A long, exposed helix offers a binder no deep pocket. Its nonpolar side chains lie among charged ones, so a partner has to cover a greasy stripe while accommodating the charges along its edges. Here that surface belongs to a cGMP-dependent protein kinase interacting domain-containing protein from Myotis myotis, and the partner is an 86-residue helical minibinder. All structures and outcomes below come from computation rather than measurement.

Target sequence: MARRGEGLQRGRRRSQPTSAQNLALPPPEAEGTQHRTPAREPKGGFRKLYEELRVENERILEALTETTLWLAQLKVELECTTQSPEHFAERLALLELERVECRALEHKATELKEELKGLSNLWADNQHLKDENKALICIISKLSK

Starting binder: SDDDVEAKIEFTIKLLISLLEEVEPLLRIMIESGSPDLRKLAREHLKTIESMLEMLKTGPPSPREVKEIIREVPDRLKEIIRRIRS

Folding the sequences together gives this model.
């Protein structure tokens, strides 16, 4: 795919969704609220979560270790109460396989959603370029008169 | 640095999700082959586990929600084990 010689390249400026968070400048929105954050504090949900959990992360990992031990114990108890341990192991393996398939389908759905977003953006860019082309044609028409 | 801490917390949440996903098939086996009381118990816990998984997967959960899940899950596993043994 050789596109040399096109000169000015389609900069990805339109395909960049790092987009323009500060272009919509509304007035201060929550007048009278006492939430006393800066007026335009864009808080990433994961950032705040990470800061609060950072202090307790080691305790959280200890609790997850405990959970792992109880999960192993539950597997033992279920195997002991079944009359056919081989059927238990086989059934568990089938259920785990179904879970793997579900994760693959969820991944595909996410990929399709991203693809749809991309197509929607391209459609919007196409409409924008059509409008620009019409405006330029109009300008050129006036200048030739 | 902050990126290292963020990565640790993401790993911790992914580990929690993985553990909850391992609980789910065990509950389904209990629903398929347990006594009537055990099947009812398993269905109740399965709904809760599925709700926890959806919360953890669909966006950043609040720190309070994460702490509650982490505290609650071992207790639920202990209860299930006690009911199997009884």

Each candidate makes substitutions in the running best, initially the starting binder, and is compared with it.

The first candidate combines L19Y and K78R. Binder L19 rests on target L64 and T67, while binder K78 lies against target W70 and forms a salt bridge with E66. As a result of the pair, predicted affinity is neither gained nor lost. The tyrosine adds target T68 and the arginine loses the bridge, so the effects may be small or may cancel. Neither is kept.

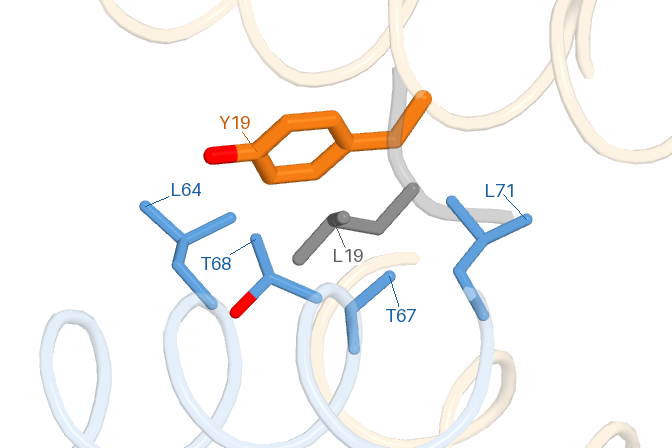
L19Y beside target L64, T67, T68 and L71, with the old side chain gray, the new one orange and target residues blue. Only one of the repeated predictions is pictured each time, with dashes for its possible hydrogen bonds; the discussion ignores those that don't recur across predictions.

Next come E6T and P60V. Binder E6 pairs with target R47 and touches Y50, and binder loop residue P60 meets target G45 and F46. Predicted binding after these substitutions: unchanged, tentatively. Both replacements retain the packing but the salt bridge disappears, suggesting that it contributes little. The starting binder stays.

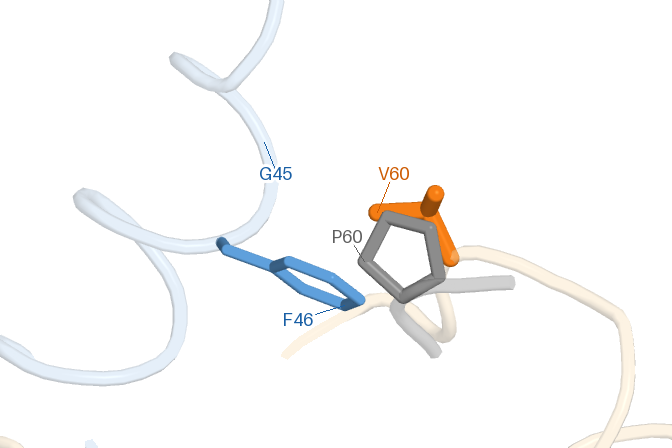
P60V beside target G45 and F46.

I29T and K57N alter an isoleucine nestled among target F88, R91, L92 and L95, and a lysine that grazes target E106. The computed binding outcome, against the running best, is a loss, and both are dropped. The binder shifts, its T29 only brushes target T82, and its E21 loses target R99 and R103. A small, polar threonine is probably poor cover for this largely nonpolar patch, though K57N may contribute.

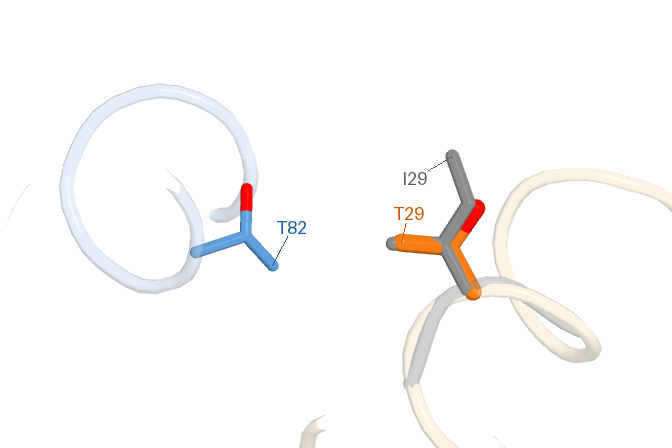
I29T near target T82, with the old binder laid onto the new pose.

I29V changes the same isoleucine, together with I81Q, where the original side chain contacts target W70, Q73, L74 and E77. The prediction marks this candidate as probably a far worse binder, and it is discarded. No reliable arrangement of the complex emerges, so there are no new contacts to read. Trimming one hydrophobic contact while making another polar plausibly weakens two anchors at once.

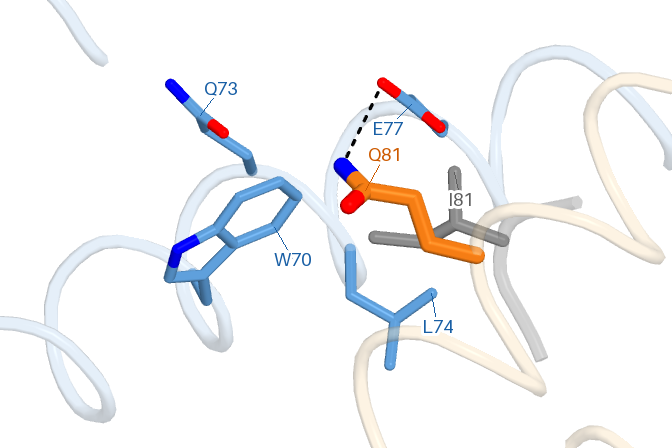
I81Q with target W70, Q73, L74 and E77.

Another candidate pairs E21Y with I29T at the target's F88 patch. Binder E21 lies against target R99, with a backbone hydrogen bond, and forms a salt bridge to R103. Modelled engagement of the target wanes sharply, and the pair is rejected. Neither new residue holds a lasting contact, and binder P25 leaves target L92 and L95. Losing a charge pair along with nonpolar cover may loosen this whole stretch.

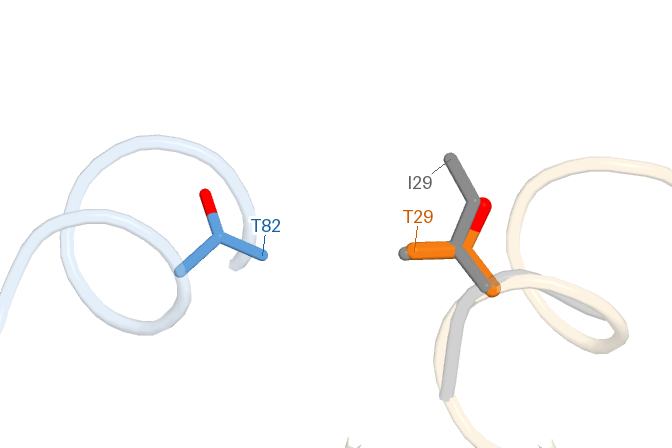
I29T near target T82, with the old binder superimposed on the new pose.

P25I and I70V change a proline in the binder's first helix that touches target L92 and L95, and an isoleucine in its third that touches target I60. What this variant does to predicted binding is improve it, making it the running best. Binder I25 reaches target L95, E96 and R99, and binder V70 sits on target A63 and L64. Elsewhere, binder F11 gains target L61 and binder P74 gains target T67. Replacing proline may regularize the helix while adding nonpolar surface, but neither substitution is tested alone.

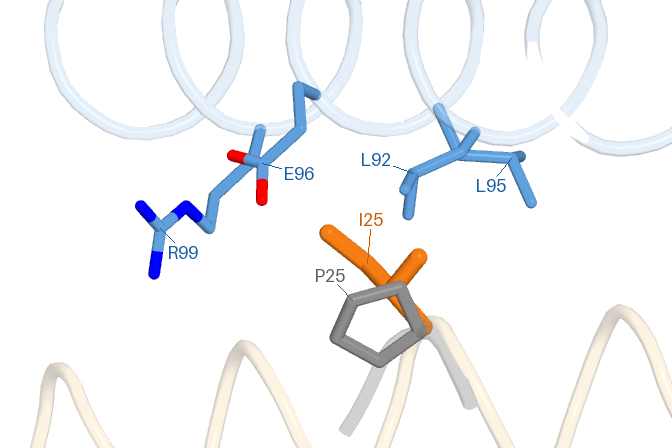
P25I among target L92, L95, E96 and R99.

L56I and G59S affect the binder's second helix and the following loop, at positions with no stable target contact. As a result of these substitutions, computed affinity neither rises nor falls. The new residues also stay out of the interface, which likely explains the indifference, and they are not retained.

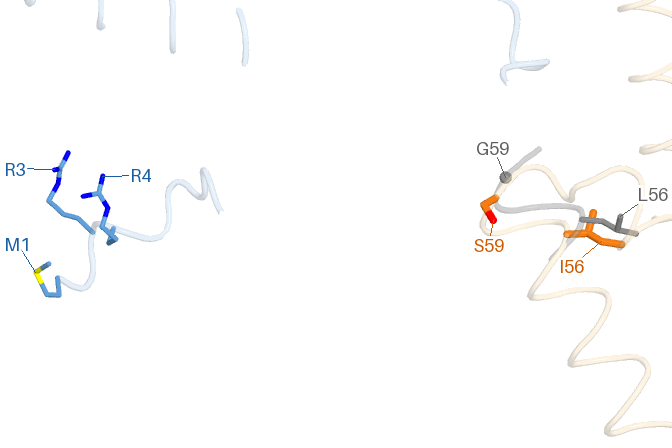
L56I and G59S with target M1, R3 and R4.

G59S is then paired with L19I, at the leucine lying on target L64 and T67. Expected binding after the change: tentatively the same, so the running best stands. The isoleucine keeps target L64 and trades T67 for T68, binder V73 picks up target T67, and the serine remains unengaged. This part of the stripe seems to accept different side-chain shapes.

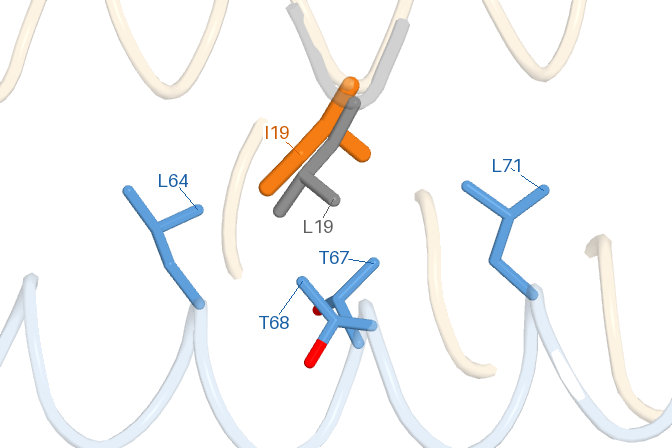
L19I beside target L64, T67, T68 and L71.

K14F and P63L replace two residues that lack a consistent target partner in the running best. The predicted binding outcome is a wash, and neither is adopted. The phenylalanine now meets target R103 and the leucine target E56. Nonpolar groups laid against exposed charged residues may offer little benefit.

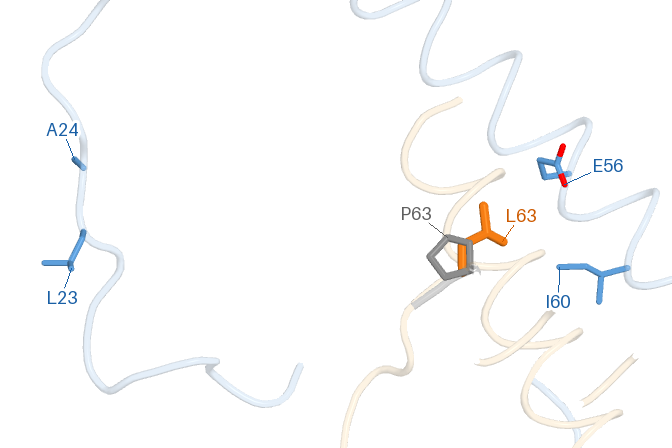
P63L with target L23, A24, E56 and I60.

K14R changes that same free lysine, alongside L77F at a leucine seated on target W70 and L71. In the model this is probably a worse binder, and it is set aside. The arginine finds no steady partner. The phenylalanine spreads over target T67, W70, L71 and L74, but binder V70, P74 and I80 each lose a contact, suggesting that the ring displaces its neighbors' packing.

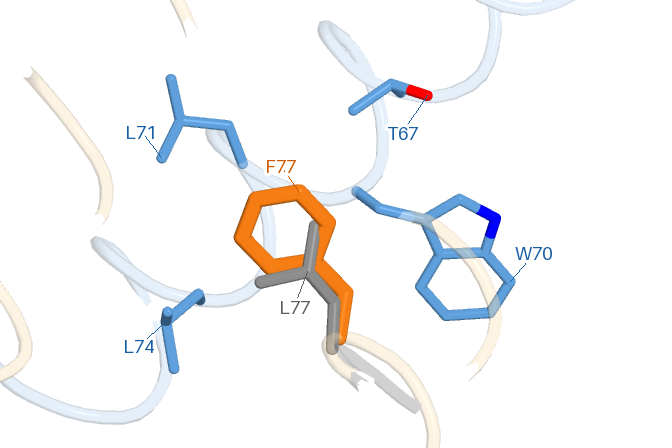
L77F among target T67, W70, L71 and L74, with the old binder laid onto the new pose.

In L56N with R85M, the original leucine has no regular target contact, while the arginine leans on target E77 and forms a salt bridge with it. Predicted engagement of the target wanes, so neither carries forward. The pose shifts and the methionine settles on target W70, Q73 and L74. The lost charge pair is a plausible cause, although asparagine could also unsettle the binder's second helix.

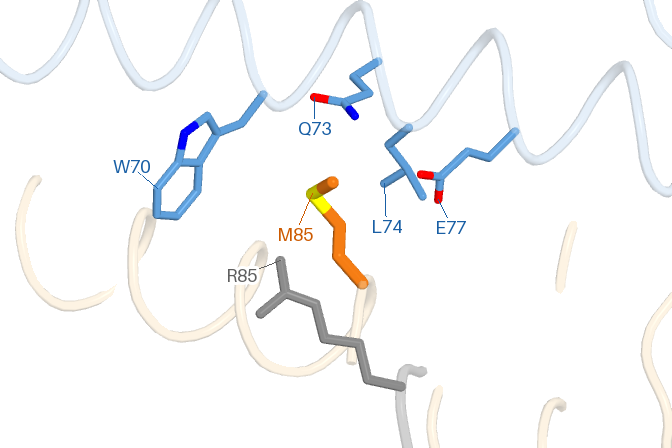
R85M with target W70, Q73, L74 and E77, the old binder overlaid on the new pose.

K14E and K57R exchange the unengaged lysine and the one skimming target E106. What they do to modelled binding is essentially nothing, and both are left behind. The glutamate only grazes target R103, and the arginine holds no contact. Binder S18 gains a hydrogen bond and binder E22 a salt bridge, both to target R99, but such exposed interactions may barely repay the cost of displacing water.

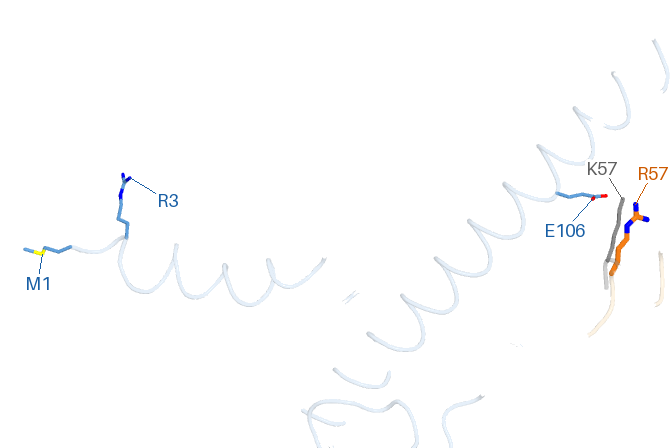
K57R with target M1, R3 and E106.

I29Y and P60V address the isoleucine on target F88, R91, L92 and L95, and a loop proline now out of steady contact. As a result of the pair, expected affinity is neither gained nor lost, and the running best stays. The valine is unengaged, while the tyrosine covers target L78, F88, R91 and L92 and hydrogen bonds to T82. Its ring may supply the nonpolar bulk that threonine and valine lack at this position.

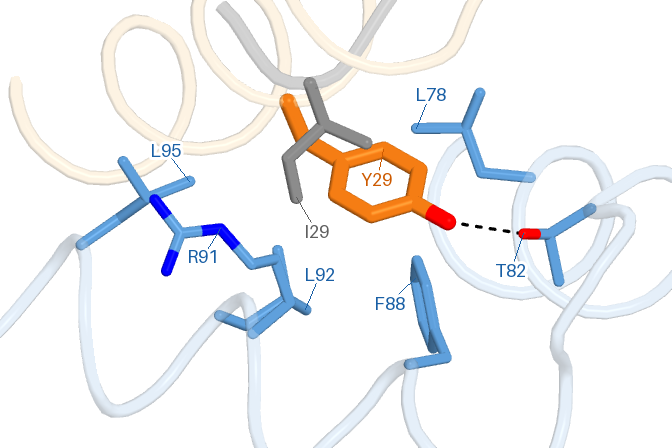
I29Y among target L78, T82, F88, R91, L92 and L95.

E6F and E22R replace two glutamates. The first now only brushes target Y50, and the second touches target L71 and forms a salt bridge with K75. Predicted binding after these substitutions: improved, tentatively, and this becomes the running best. Binder F6 packs against target Y50, while binder R22 keeps target L71 without the bridge. Aromatic packing is an appealing explanation, but the two contributions cannot be separated.

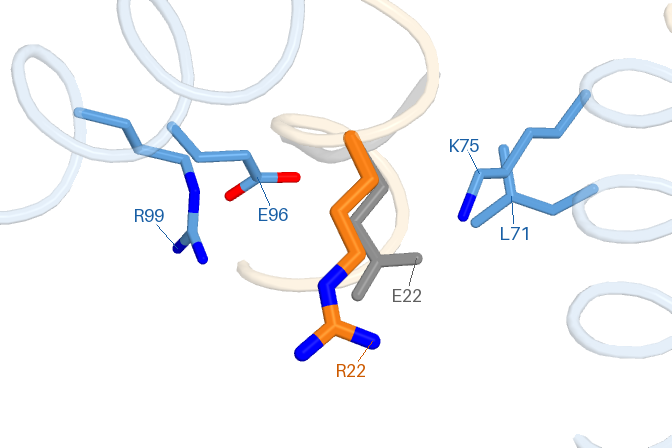
E22R beside target L71, K75, E96 and R99.

R22Y and P74F change the arginine on target L71 and a proline on target E66 and T67. Against the running best, the computed binding outcome is a draw, so neither is kept. The tyrosine adds target K75 and a hydrogen bond to E96, and the phenylalanine adds target W70. Binder T12 and K67 lose packing farther along the site, possibly offsetting those additions.

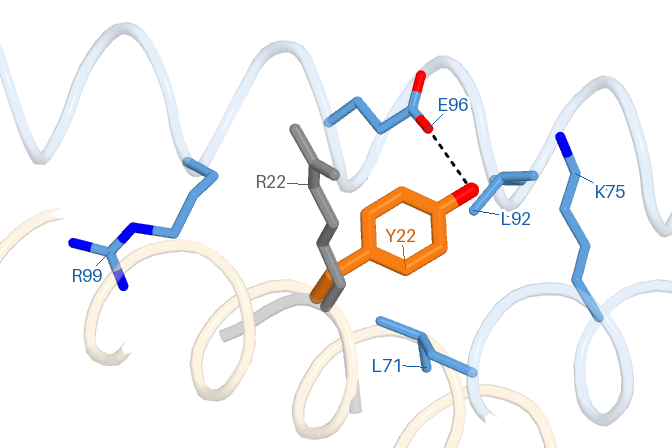
R22Y beside target L71, K75, L92, E96 and R99.

L19F and R85E revisit the leucine on target L64 and T67 and the arginine paired with target E77. The prediction labels this probably a worse binder, and it is dropped. The phenylalanine moves to target T67 and L71, and binder L15 also loses target L64. The glutamate places a negative charge close to target E77. Since position 19 tolerated tyrosine earlier, repulsion is the likelier cause, though it is not isolated.

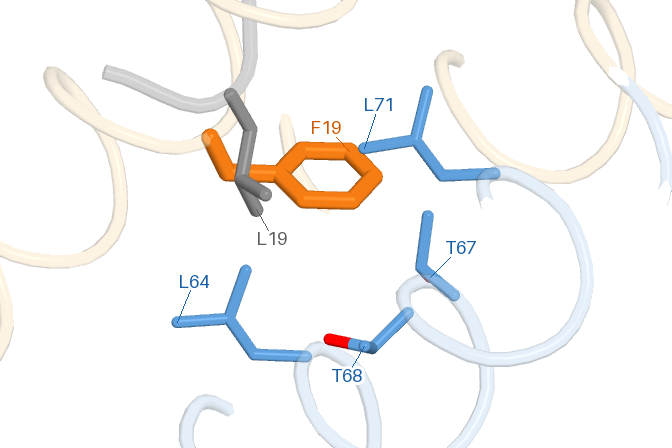
L19F beside target L64, T67, T68 and L71.

The overall best design carries E6F, E22R, P25I and I70V. Its interface is confidently modelled, and it is predicted to bind far better than the start.

Final binder: SDDDVFAKIEFTIKLLISLLERVEILLRIMIESGSPDLRKLAREHLKTIESMLEMLKTGPPSPREVKEIVREVPDRLKEIIRRIRS

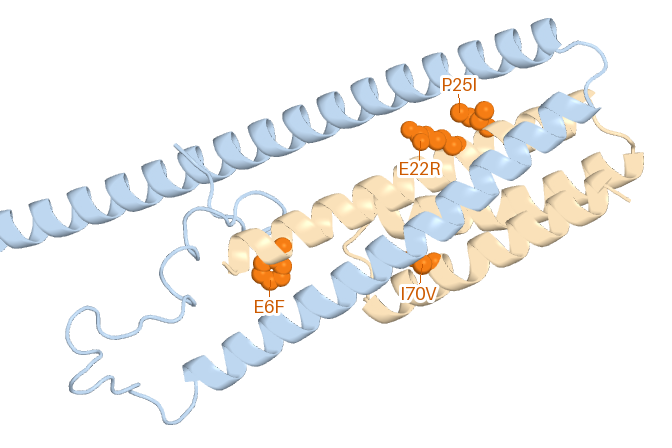
The final complex, with the target pale blue, the binder pale orange and the side chains at E6F, E22R, P25I and I70V as orange spheres.

The predictions favor continuous nonpolar cover from the binder's first and third helices. Binder L15, L16, L19 and V70 surround target L64, and binder L26, L77, I80, I81 and I84 cover the target from W70 to L78. Binder position 29 appears to need a substantial hydrophobic side chain, isoleucine or tyrosine, against target F88 and L92, while position 19 accepts leucine, isoleucine or tyrosine. The predicted gains come in pairs: isoleucine at binder position 25 with valine at 70, and phenylalanine at 6 with arginine at 22.

Along the edges, the predictions favor keeping complementary charges, particularly binder R85 against target E77 and binder E21 against target R99 and R103. With the caution that every substitution had a companion, they disfavor small side chains at binder position 29, a polar one at 81, an aromatic ring at 77, and removal or reversal of the charge at 85. Extra contacts alone do not ensure better predicted binding, especially when they cost packing elsewhere along the helix.